Interviewer: An arginine flanked by glycines stands out at this site on Aspergillus fumigatus riboflavin kinase. The binder is a nanobody, numbered sequentially.

The target: MRPDGPRDPVAGPDSGPEPPYPVRLSGPVIKGFGRGSKELGIPTANIPAEGLEEYPDLQVGVYYGVVALDPAKFQYQEGQGSTSTSSTGGAEAAVLPAVLSIGYNPFYKNKTKSIEIHIMPPLSSPSPTADGAGEVKFHKLPDFYGTQLKLLILGYIRPEYDYVSLEALIEDIRVDCEVARKSLQRPAYACYIDGDEKECSDVVREQRRWLVTF

The starting nanobody: QVQLVESGGGLVQAGGSLRLSCAASGSGFLIIEMGWYRQAPGKERELVAAITAFGDTNYADSVKGRFTISRDNAKNTVYLQMNSLKPEDTAVYYCNFLVPPRRASFLGGADYWGKGTPVTVSS

Predicted complex (target, then binder):
């Protein structure tokens, strides 16, 4: 049942991810189940869920973390309503904040899990989902099916709910994005995205190295 | 679980009008988007018009200004008013509802399709 009260502004401990986090997942971006509305859609990158077999205690629900896409196939372009596939040039992978859903695939009779990832703009950019921003907007990227994606899950935000209105679902997703961004801005998490390497622990530097190596 | 029932198709002369409707049977579901697609013989199914839960619309270029989509959320029903019909509009028209999973976290969902209603526009 969906709680009535205000949502916590951050998720997970301030001191950094604790087991099982960070969780490493990777794979090619694939088409998810169904389609989203062109006008209401929250663009997601789906990846194969077989890596979840190593984490049987991870519950279904909404999580936050960081992603990288193979720079040979995709290059992020700041502050735009469009991105383009760039030619290969040895560019390093950009690390972007993400909110994701681990759930069950509605197209199969068995309990096959799914991973749906919404990629957000860099933390230095204005948030399109900020409180009081007026009409709810979500960051949009062009389709990049087949591109390799790497994901570090850093914390759990909330379970799935039975929603009685579409407005309530959209608002919770907006809040999830803000919780993810605020959670990632804490010092122990920020190193995963934009940390000064000399101030980041060896553990975080190793996780970032894995994240950006394709 | 979700069944879609179209009505309003038929034979009409060029320049005429038809109003299609499609209602969902069943209860306890949200509908992200409602829409109309069409498929003429030998062609792929194409989007005609779509409308979101908040009233935003999208039309194929070939029908802009002639067709109007609307929805009635209380009845889980979508309508397509088709005016100034042309022989090129001859097709089977399918309604489509985009429905999220029962327990949801994101706006992804499954498409549900009607069985189709034929529209023939004679010259």
């Amino acid at each position: 049942m969906r709680p009535d009260g205000p949502r916590d502004p951050v998720a997970g401990p301030d001191s950094g991810p604790e087991p099982p986090y960070p969780v490493r997942l990777s794979g090619p971006v694939i088409k998810g189940f169904g389609r989203g509305s062109k006008e209401l859609g929250i663009p997601t990158a789906n990846i194969p869920a077989e890596g979840l077999e190593e984490y049987p205690d991870l519950q279904v629900g909404v999580y936050y973390g960081v992603v990288a896409l193979d720079p040979a196939k995709f290059q992020y372009q700041e502050g735009q309503g469009s991105t383009s596939t760039s030619s290969t040039g040895g560019a390093e992978a950009a690390v972007l904040p993400a909110v994701l859903s681990i759930g069950y695939n509605p197209f199969y009779k068995n309990k096959t899990k799914s991973i749906e990832i919404h990629i957000m703009p860099p933390l230095s950019s204005p948030s399109p989902t900020a409180d009081g921003a007026g009409e709810v907007k979500f960051h949009k990227l062009p389709d990049f099916y087949g591109t390799q994606l790497k994901l570090l899950i850093l914390g759990y935000i909330r379970p799935e709910y039975d929603y009685v209105s579409l407005e309530a679902l959209i608002e919770d997703i907006r809040v999830d994005c803000e919780v993810a961004r605020k959670s990632l801005q804490r010092p122990a998490y920020a190193c995963y995205i934009d940390g000064d390497e000399k101030e980041c622990s060896d553990v975080v530097r190793e996780q970032r190295r894995w994240l950006v190596t394709f | 679980q979700v069944q879609l029932v179209e009505s309003g198709g038929g034979l009409v002369q060029a320049g005429g009008s038809l109003r299609l409707s499609c209602a969902a049977s069943g209860s306890g579901f949200l509908i992200i988007e409602m829409g109309w697609y069409r498929q003429a013989p030998g062609k792929e199914r194409e989007l005609v018009a779509a409308i979101t839960a908040f009233g935003d619309t999208n039309y194929a270029d070939s029908v802009k200004g002639r067709f109007t989509i609307s929805r009635d959320n209380a009845k889980n029903t979508v309508y397509l008013q088709m005016n100034s019909l042309k022989p090129e509009d001859t097709a089977v028209y399918y309604c489509n509802f985009l429905v999220p999973p029962r327990r949801a976290s994101f706006l992804g969902g499954a498409d549900y399709w009607g069985k189709g209603t034929p529209v023939t526009v004679s010259s």

How do they meet?

Designer: The target's Arg35 forms salt bridges with the binder's Glu33 and Asp111, while the binder's CDR3 loop reaches between target strands and helices. All structures and outcomes here are computed, not measured. Each step is compared with the reference, the best design so far.

Interviewer: What does A104S/F106Y/L107K/G109S do in CDR3?

Designer: It ranks far worse, with no reliable pose. Binder Phe106 originally sits against target Val99, Leu100 and Ile173, and binder Leu107 against target Ile42, Leu169 and Ile170. Adding a hydroxyl and a charge to these greasy surroundings may be costly.

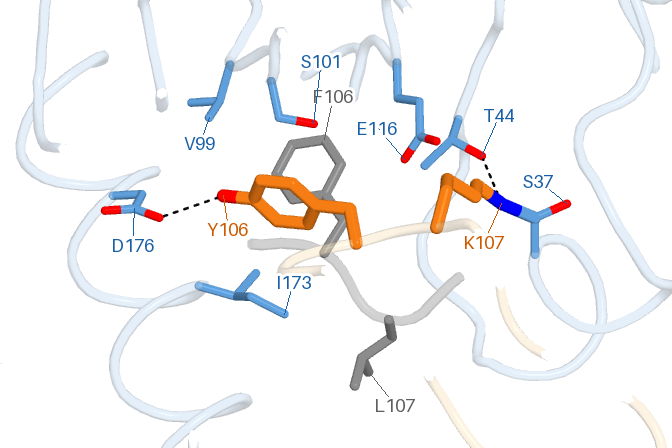
F106Y and L107K near target Val99, Glu116 and Ile173, with old side chains gray, new ones orange and target residues blue. Only one of the repeated predictions is pictured each time, with dashes for its possible hydrogen bonds; the discussion ignores those that don't recur across predictions.

Interviewer: And I32D/F54W/F106W/G109R?

Designer: It scores below the reference, and its placement is uncertain. Aspartate replaces binder Ile32, which grazes target Leu40 and Leu166, while the other changes add bulk. Misplaced charge or crowding could be responsible.

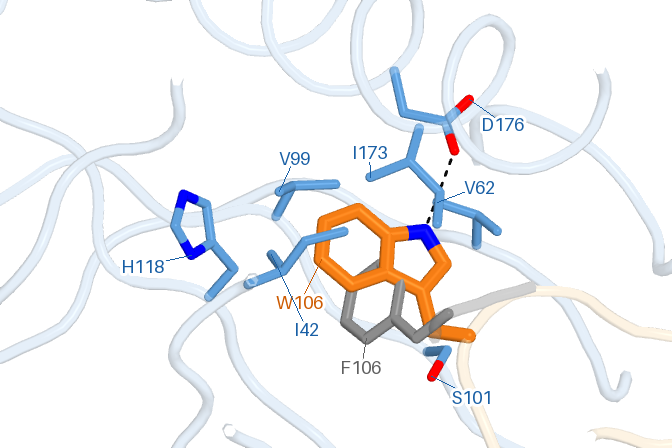
F106W among target Ile42, Val99, His118 and Ile173.

Interviewer: What about R103K/G108K?

Designer: The modelled interaction gets stronger, making this the reference. Binder Gly108 has no steady contact, but lysine there reaches target Glu116 for a salt bridge and hydrogen-bonds to target Thr44 and the Phe33 backbone. That plausibly outweighs binder position 103 losing its salt bridge to target Asp162, though neither change is isolated.

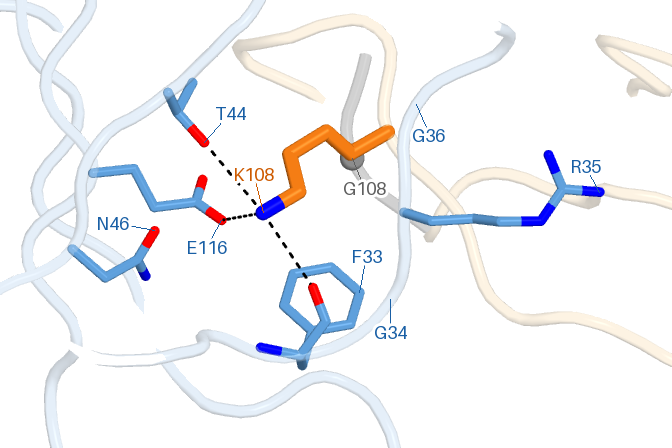
G108K with target Phe33, Arg35, Thr44 and Glu116.

Interviewer: How does E33W/A104Y fare?

Designer: The predicted effect is strongly negative, and no clear pose emerges. Tryptophan cannot reproduce binder Glu33's salt bridge to target Arg35. Binder Ala104 lies against target Leu169, its backbone paired with target Tyr161, perhaps leaving no room for a ring.

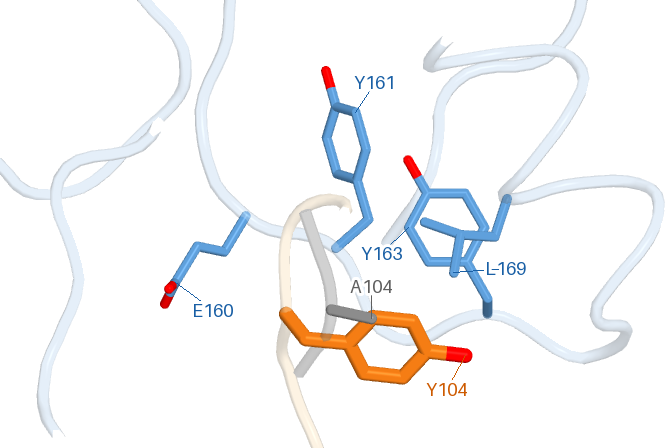
A104Y beside target Tyr161, Tyr163 and Leu169.

Interviewer: And L30Y/D111I?

Designer: It is predicted to be very harmful, leaving the docking unresolved. In CDR1, Leu30 rests on target Tyr163, Ser165 and Leu166. I suspect the other change more, since isoleucine cannot replace binder Asp111's salt bridge to target Arg35.

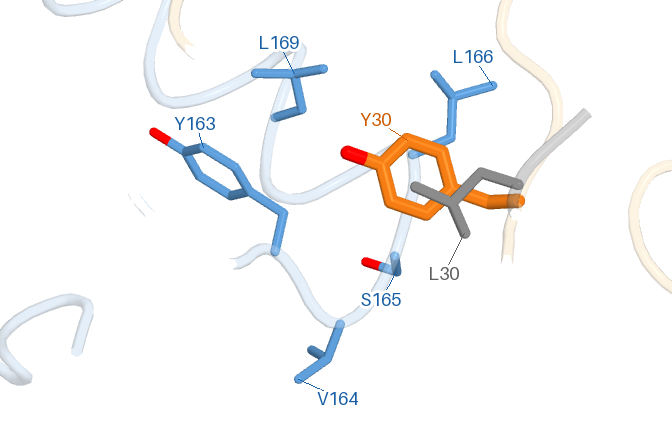
L30Y near target Tyr163, Ser165 and Leu166.

Interviewer: What happens with N58D/K103R?

Designer: It ranks far worse and has no dependable pose. Asn58 in CDR2 touches target Glu39, so aspartate could bring like charges together. Binder Arg103 fits beside target Glu160 and Asp162 in the starting design, making it a less obvious culprit.

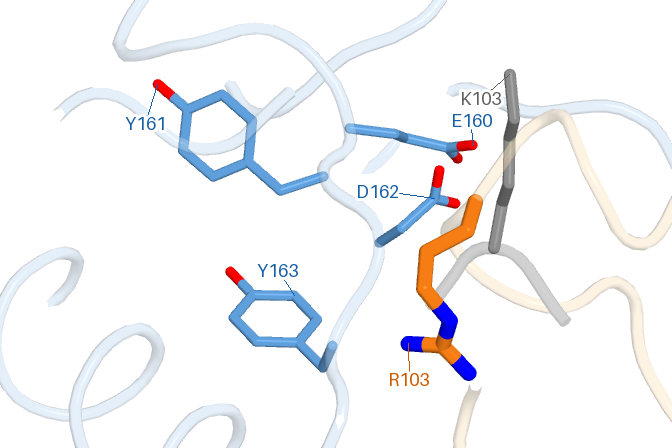
K103R alongside target Glu160, Tyr161 and Asp162.

Interviewer: What comes of L107I/K108H?

Designer: It scores about level, so the reference stays. Binder Ile107 keeps leucine's hydrophobic partners and adds target Ile173 and a backbone hydrogen bond with target Ser37. Binder His108 gives up the salt bridge to target Glu116 and touches only target Pro106. Gain and loss may cancel.

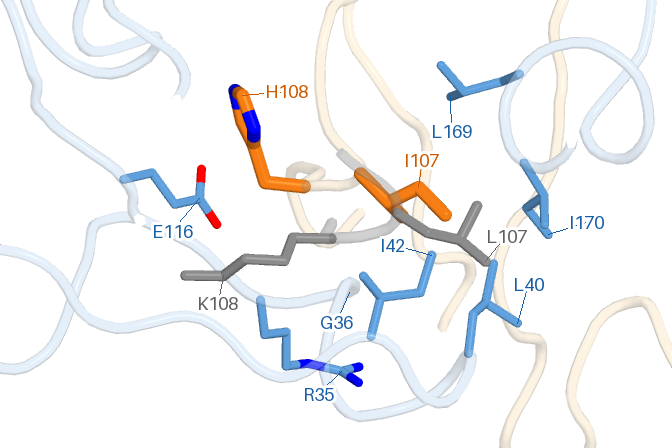
L107I and K108H with target Leu40, Ile42, Glu116 and Leu169.

Interviewer: And L30H/N58Q/P101F/K108D?

Designer: The modelled interaction gets much weaker, with no trustworthy pose. Aspartate reverses binder Lys108's charge near target Glu116, inviting repulsion. Replacing binder Pro101, which lies on target Pro106, could also reshape CDR3.

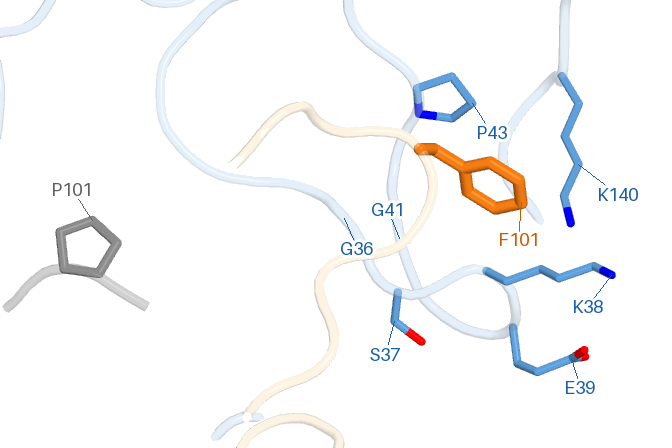
P101F laid onto the earlier design's pose, near target Ser37, Lys38 and Glu39.

Interviewer: What about G109D/A110V?

Designer: It scores far below the reference and finds no settled position. Binder Gly109 makes a backbone hydrogen bond with target Arg35, and binder Ala110 touches target Phe107. Such close approaches may not accommodate a carboxylate or a branched side chain.

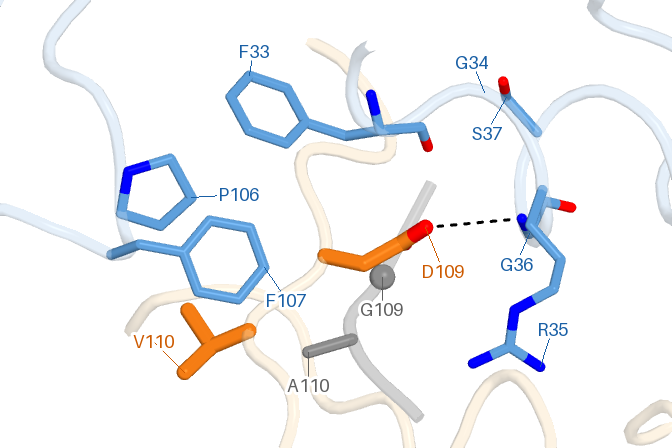
G109D and A110V beside target Gly34, Arg35, Gly36 and Phe107.

Interviewer: How does L30M/N58D/R102K/K103Y turn out?

Designer: The predicted effect is heavily negative, and the pose is unreliable. Aspartate again replaces a neighbour of target Glu39. Meanwhile, binder Arg102's salt bridge to target Asp162 is put at risk, and position 103 loses its positive charge beside that acidic loop.

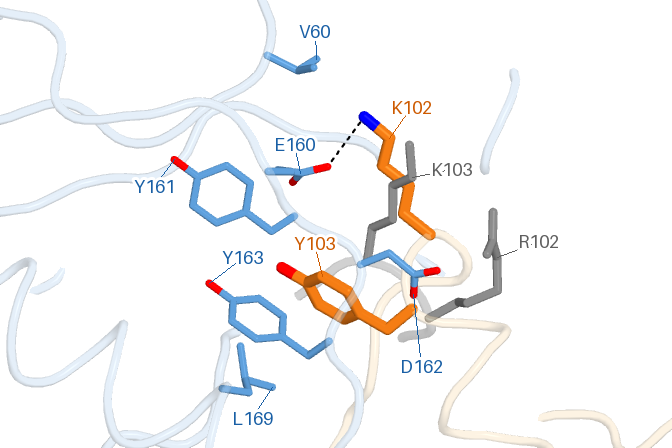
K103Y and R102K near target Glu160, Tyr161 and Asp162.

Interviewer: And S105T/F106Y/L107M/D111E?

Designer: It ranks far worse, with no convincing pose. These conservative changes affect binder Ser105's hydrogen bond to target Ser101, the hydrophobic pair at 106 and 107, and the salt bridge to target Arg35. Exact shape may matter here, but no single change can be blamed.

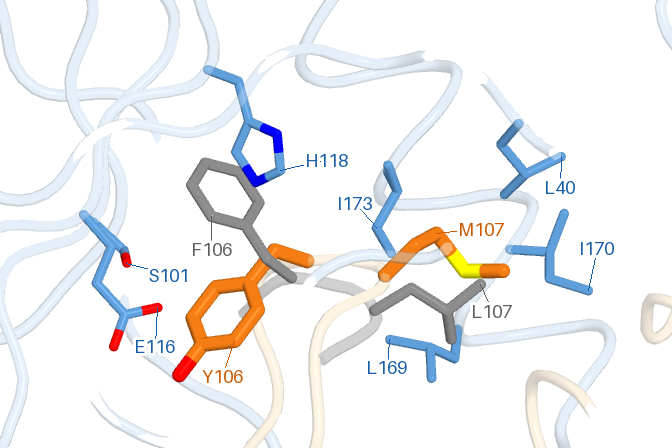
F106Y and L107M among target Leu40, His118, Leu169 and Ile173.

Interviewer: What does E33L/P100V/S105D/L107I do?

Designer: It scores above the reference and replaces it. Binder Val100 reaches target Leu169, where proline has no steady contact, and Ile107 adds target Gly36, Ser37 and Ile173. Binder Asp105 keeps the hydrogen bond to target Ser101 and gains target Val62, though it sits near negatively charged target Glu160. Added packing may compensate for that and for losing binder Glu33's salt bridge.

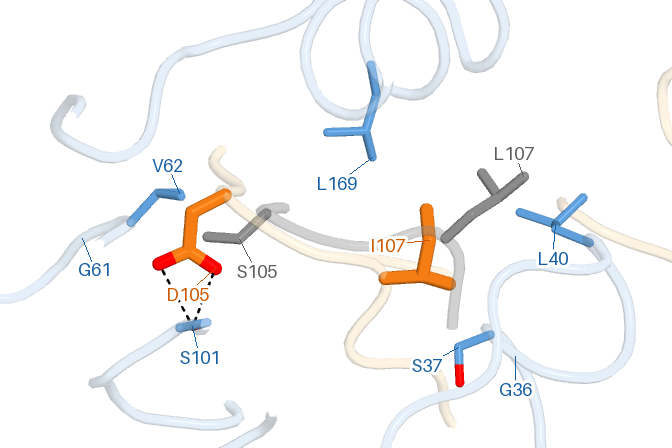
L107I and S105D with target Ser37, Leu40, Val62 and Ser101.

Interviewer: And F54P/G109S?

Designer: It is predicted to be helpful and is carried forward. Where glycine only brushes the target, binder Ser109 hydrogen-bonds to the backbone of target Arg35 and Gly36. A small hydroxyl seems suited to that loop. Proline in CDR2 surrenders Phe54's contacts with target Glu167 and Ile170, so those look dispensable.

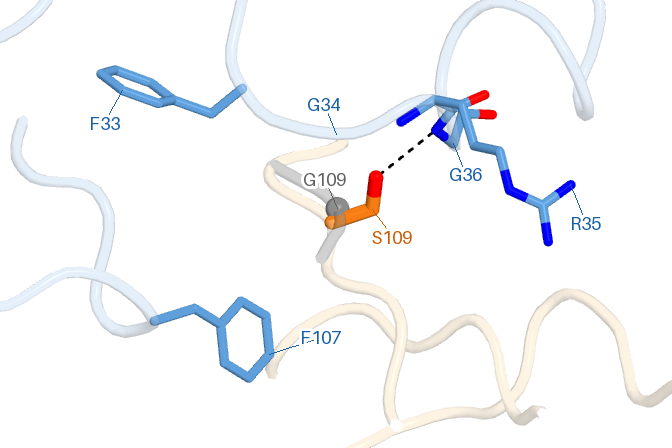
G109S beside target Gly34, Arg35 and Gly36.

Interviewer: What about L30W/P101A?

Designer: It is predicted to be harmless but no better, so it is not kept. Binder Trp30 extends from target Ser165 onto Tyr163 and Leu166, and binder Ala101 retains proline's contacts with target Pro106 and Phe107. Packing lost elsewhere, on target Leu166 and Leu169, may offset the larger ring.

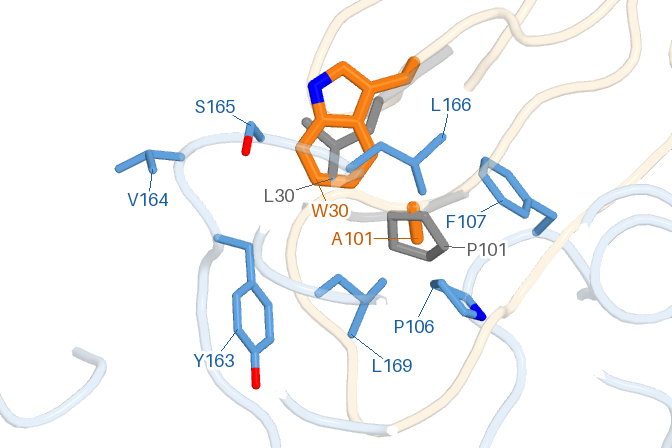
L30W and P101A with target Pro106, Phe107, Tyr163 and Leu166.

Interviewer: How does I32V/L98D/A104P/A110V fare?

Designer: The modelled interaction becomes far weaker, without a credible pose. Aspartate replaces binder Leu98 next to target Glu39, risking repulsion. Proline at binder position 104 lacks a backbone amide hydrogen, which could break the pairing with target Tyr161.

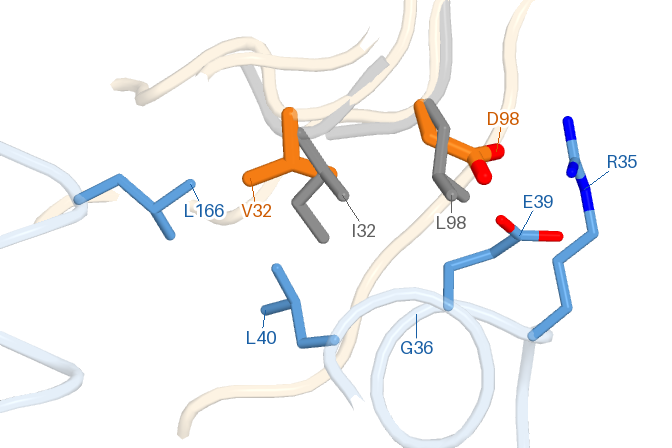
L98D and I32V laid onto the earlier design's pose, near target Arg35, Glu39 and Leu40.

Interviewer: And I31E/F106W/S109V/D111L?

Designer: It scores far below the reference. Binder Trp106 still fits, even hydrogen-bonding to target Asp176, and binder Glu31, like isoleucine, hardly meets the target. But Val109 loses serine's hydrogen bonds, Leu111 loses the salt bridge, and binder Asn96 lets go of target Arg35. Stripping that arginine's partners is the likeliest cause.

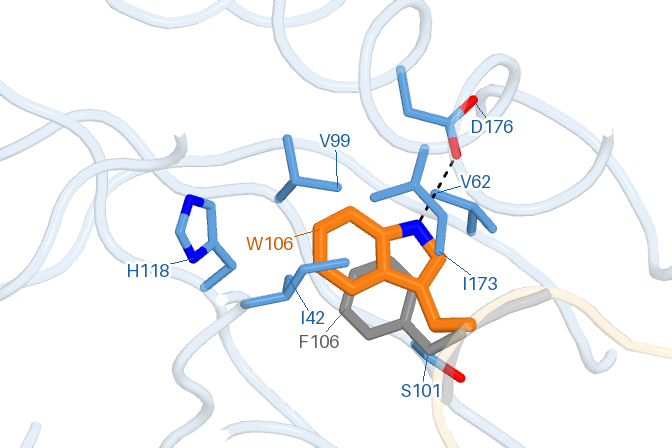
F106W with target Ile42, His118, Ile173 and Asp176.

Interviewer: What happens with N96R/D105P?

Designer: The predicted effect is strongly negative. Binder Asn96 hydrogen-bonds to target Arg35, whereas arginine there makes no lasting contact and may be repelled. Binder Pro105 loses the hydrogen bond to target Ser101, and nearby packing on target Leu100 and Leu169 loosens.

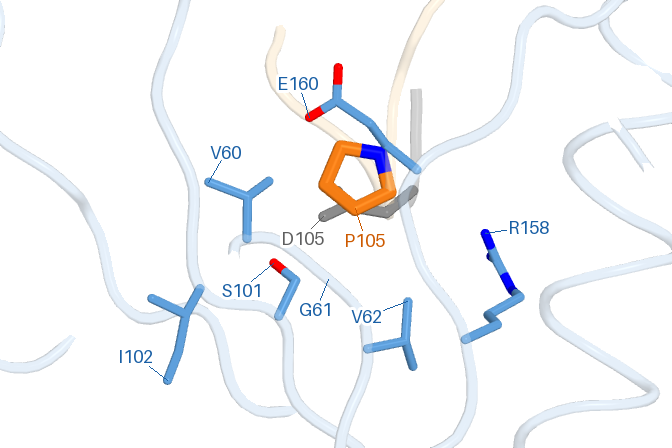
D105P near target Ser101, Arg158 and Glu160.

Interviewer: And D105G/K108R?

Designer: It ranks about the same, leaving the reference in place. Binder Arg108 keeps the salt bridge to target Glu116 and adds hydrogen bonds to target Ser114. Binder Gly105 drops aspartate's side-chain contacts but keeps the backbone hydrogen bond to target Arg158. The effects may balance, or that side chain may matter little.

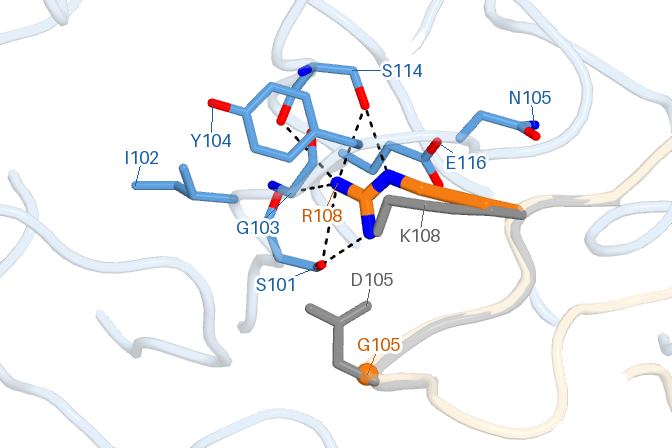
K108R and D105G with target Ser101, Ser114 and Glu116.

Interviewer: Which design is best overall?

Designer: The one combining R103K/G108K, E33L/P100V/S105D/L107I and F54P/G109S. It ranks far better than the start, with a confidently predicted interface.

Its sequence: QVQLVESGGGLVQAGGSLRLSCAASGSGFLIILMGWYRQAPGKERELVAAITAPGDTNYADSVKGRFTISRDNAKNTVYLQMNSLKPEDTAVYYCNFLVVPRKADFIKSADYWGKGTPVTVSS

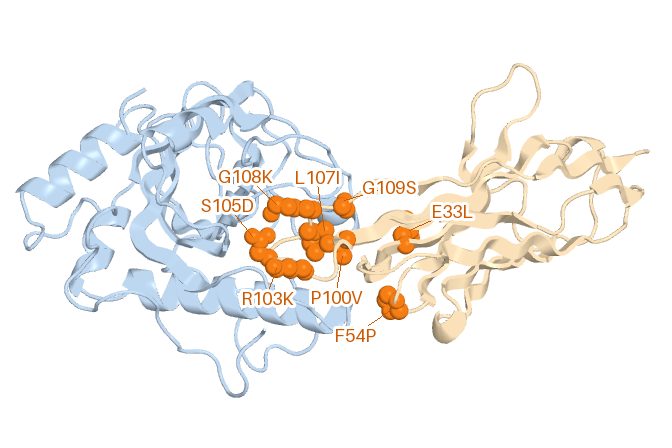
The whole final complex, with the target pale blue, the binder pale orange and side chains differing from the start as orange spheres.

Interviewer: So what does this target want from a binder?

Designer: The predictions favor an interface carried by CDR3. At its centre they favor hydrophobic side chains: Phe106 against target Val99, His118 and Ile173, and isoleucine or leucine at 107 against target Leu40 and Leu169. Around these, they favor binder Asn96, Ser109 and Asp111 holding the target's Arg35 loop, lysine or arginine at 108 facing target Glu116, Arg102 facing target Asp162, and a small Ala104 pairing with the target's Tyr161 backbone.

They disfavor designs that remove Asn96 or Asp111, put acids near target Glu39 or Glu116, bury charge at 107, or place bulk or proline at 104. Because the changes come in groups, each of these preferences remains an inference.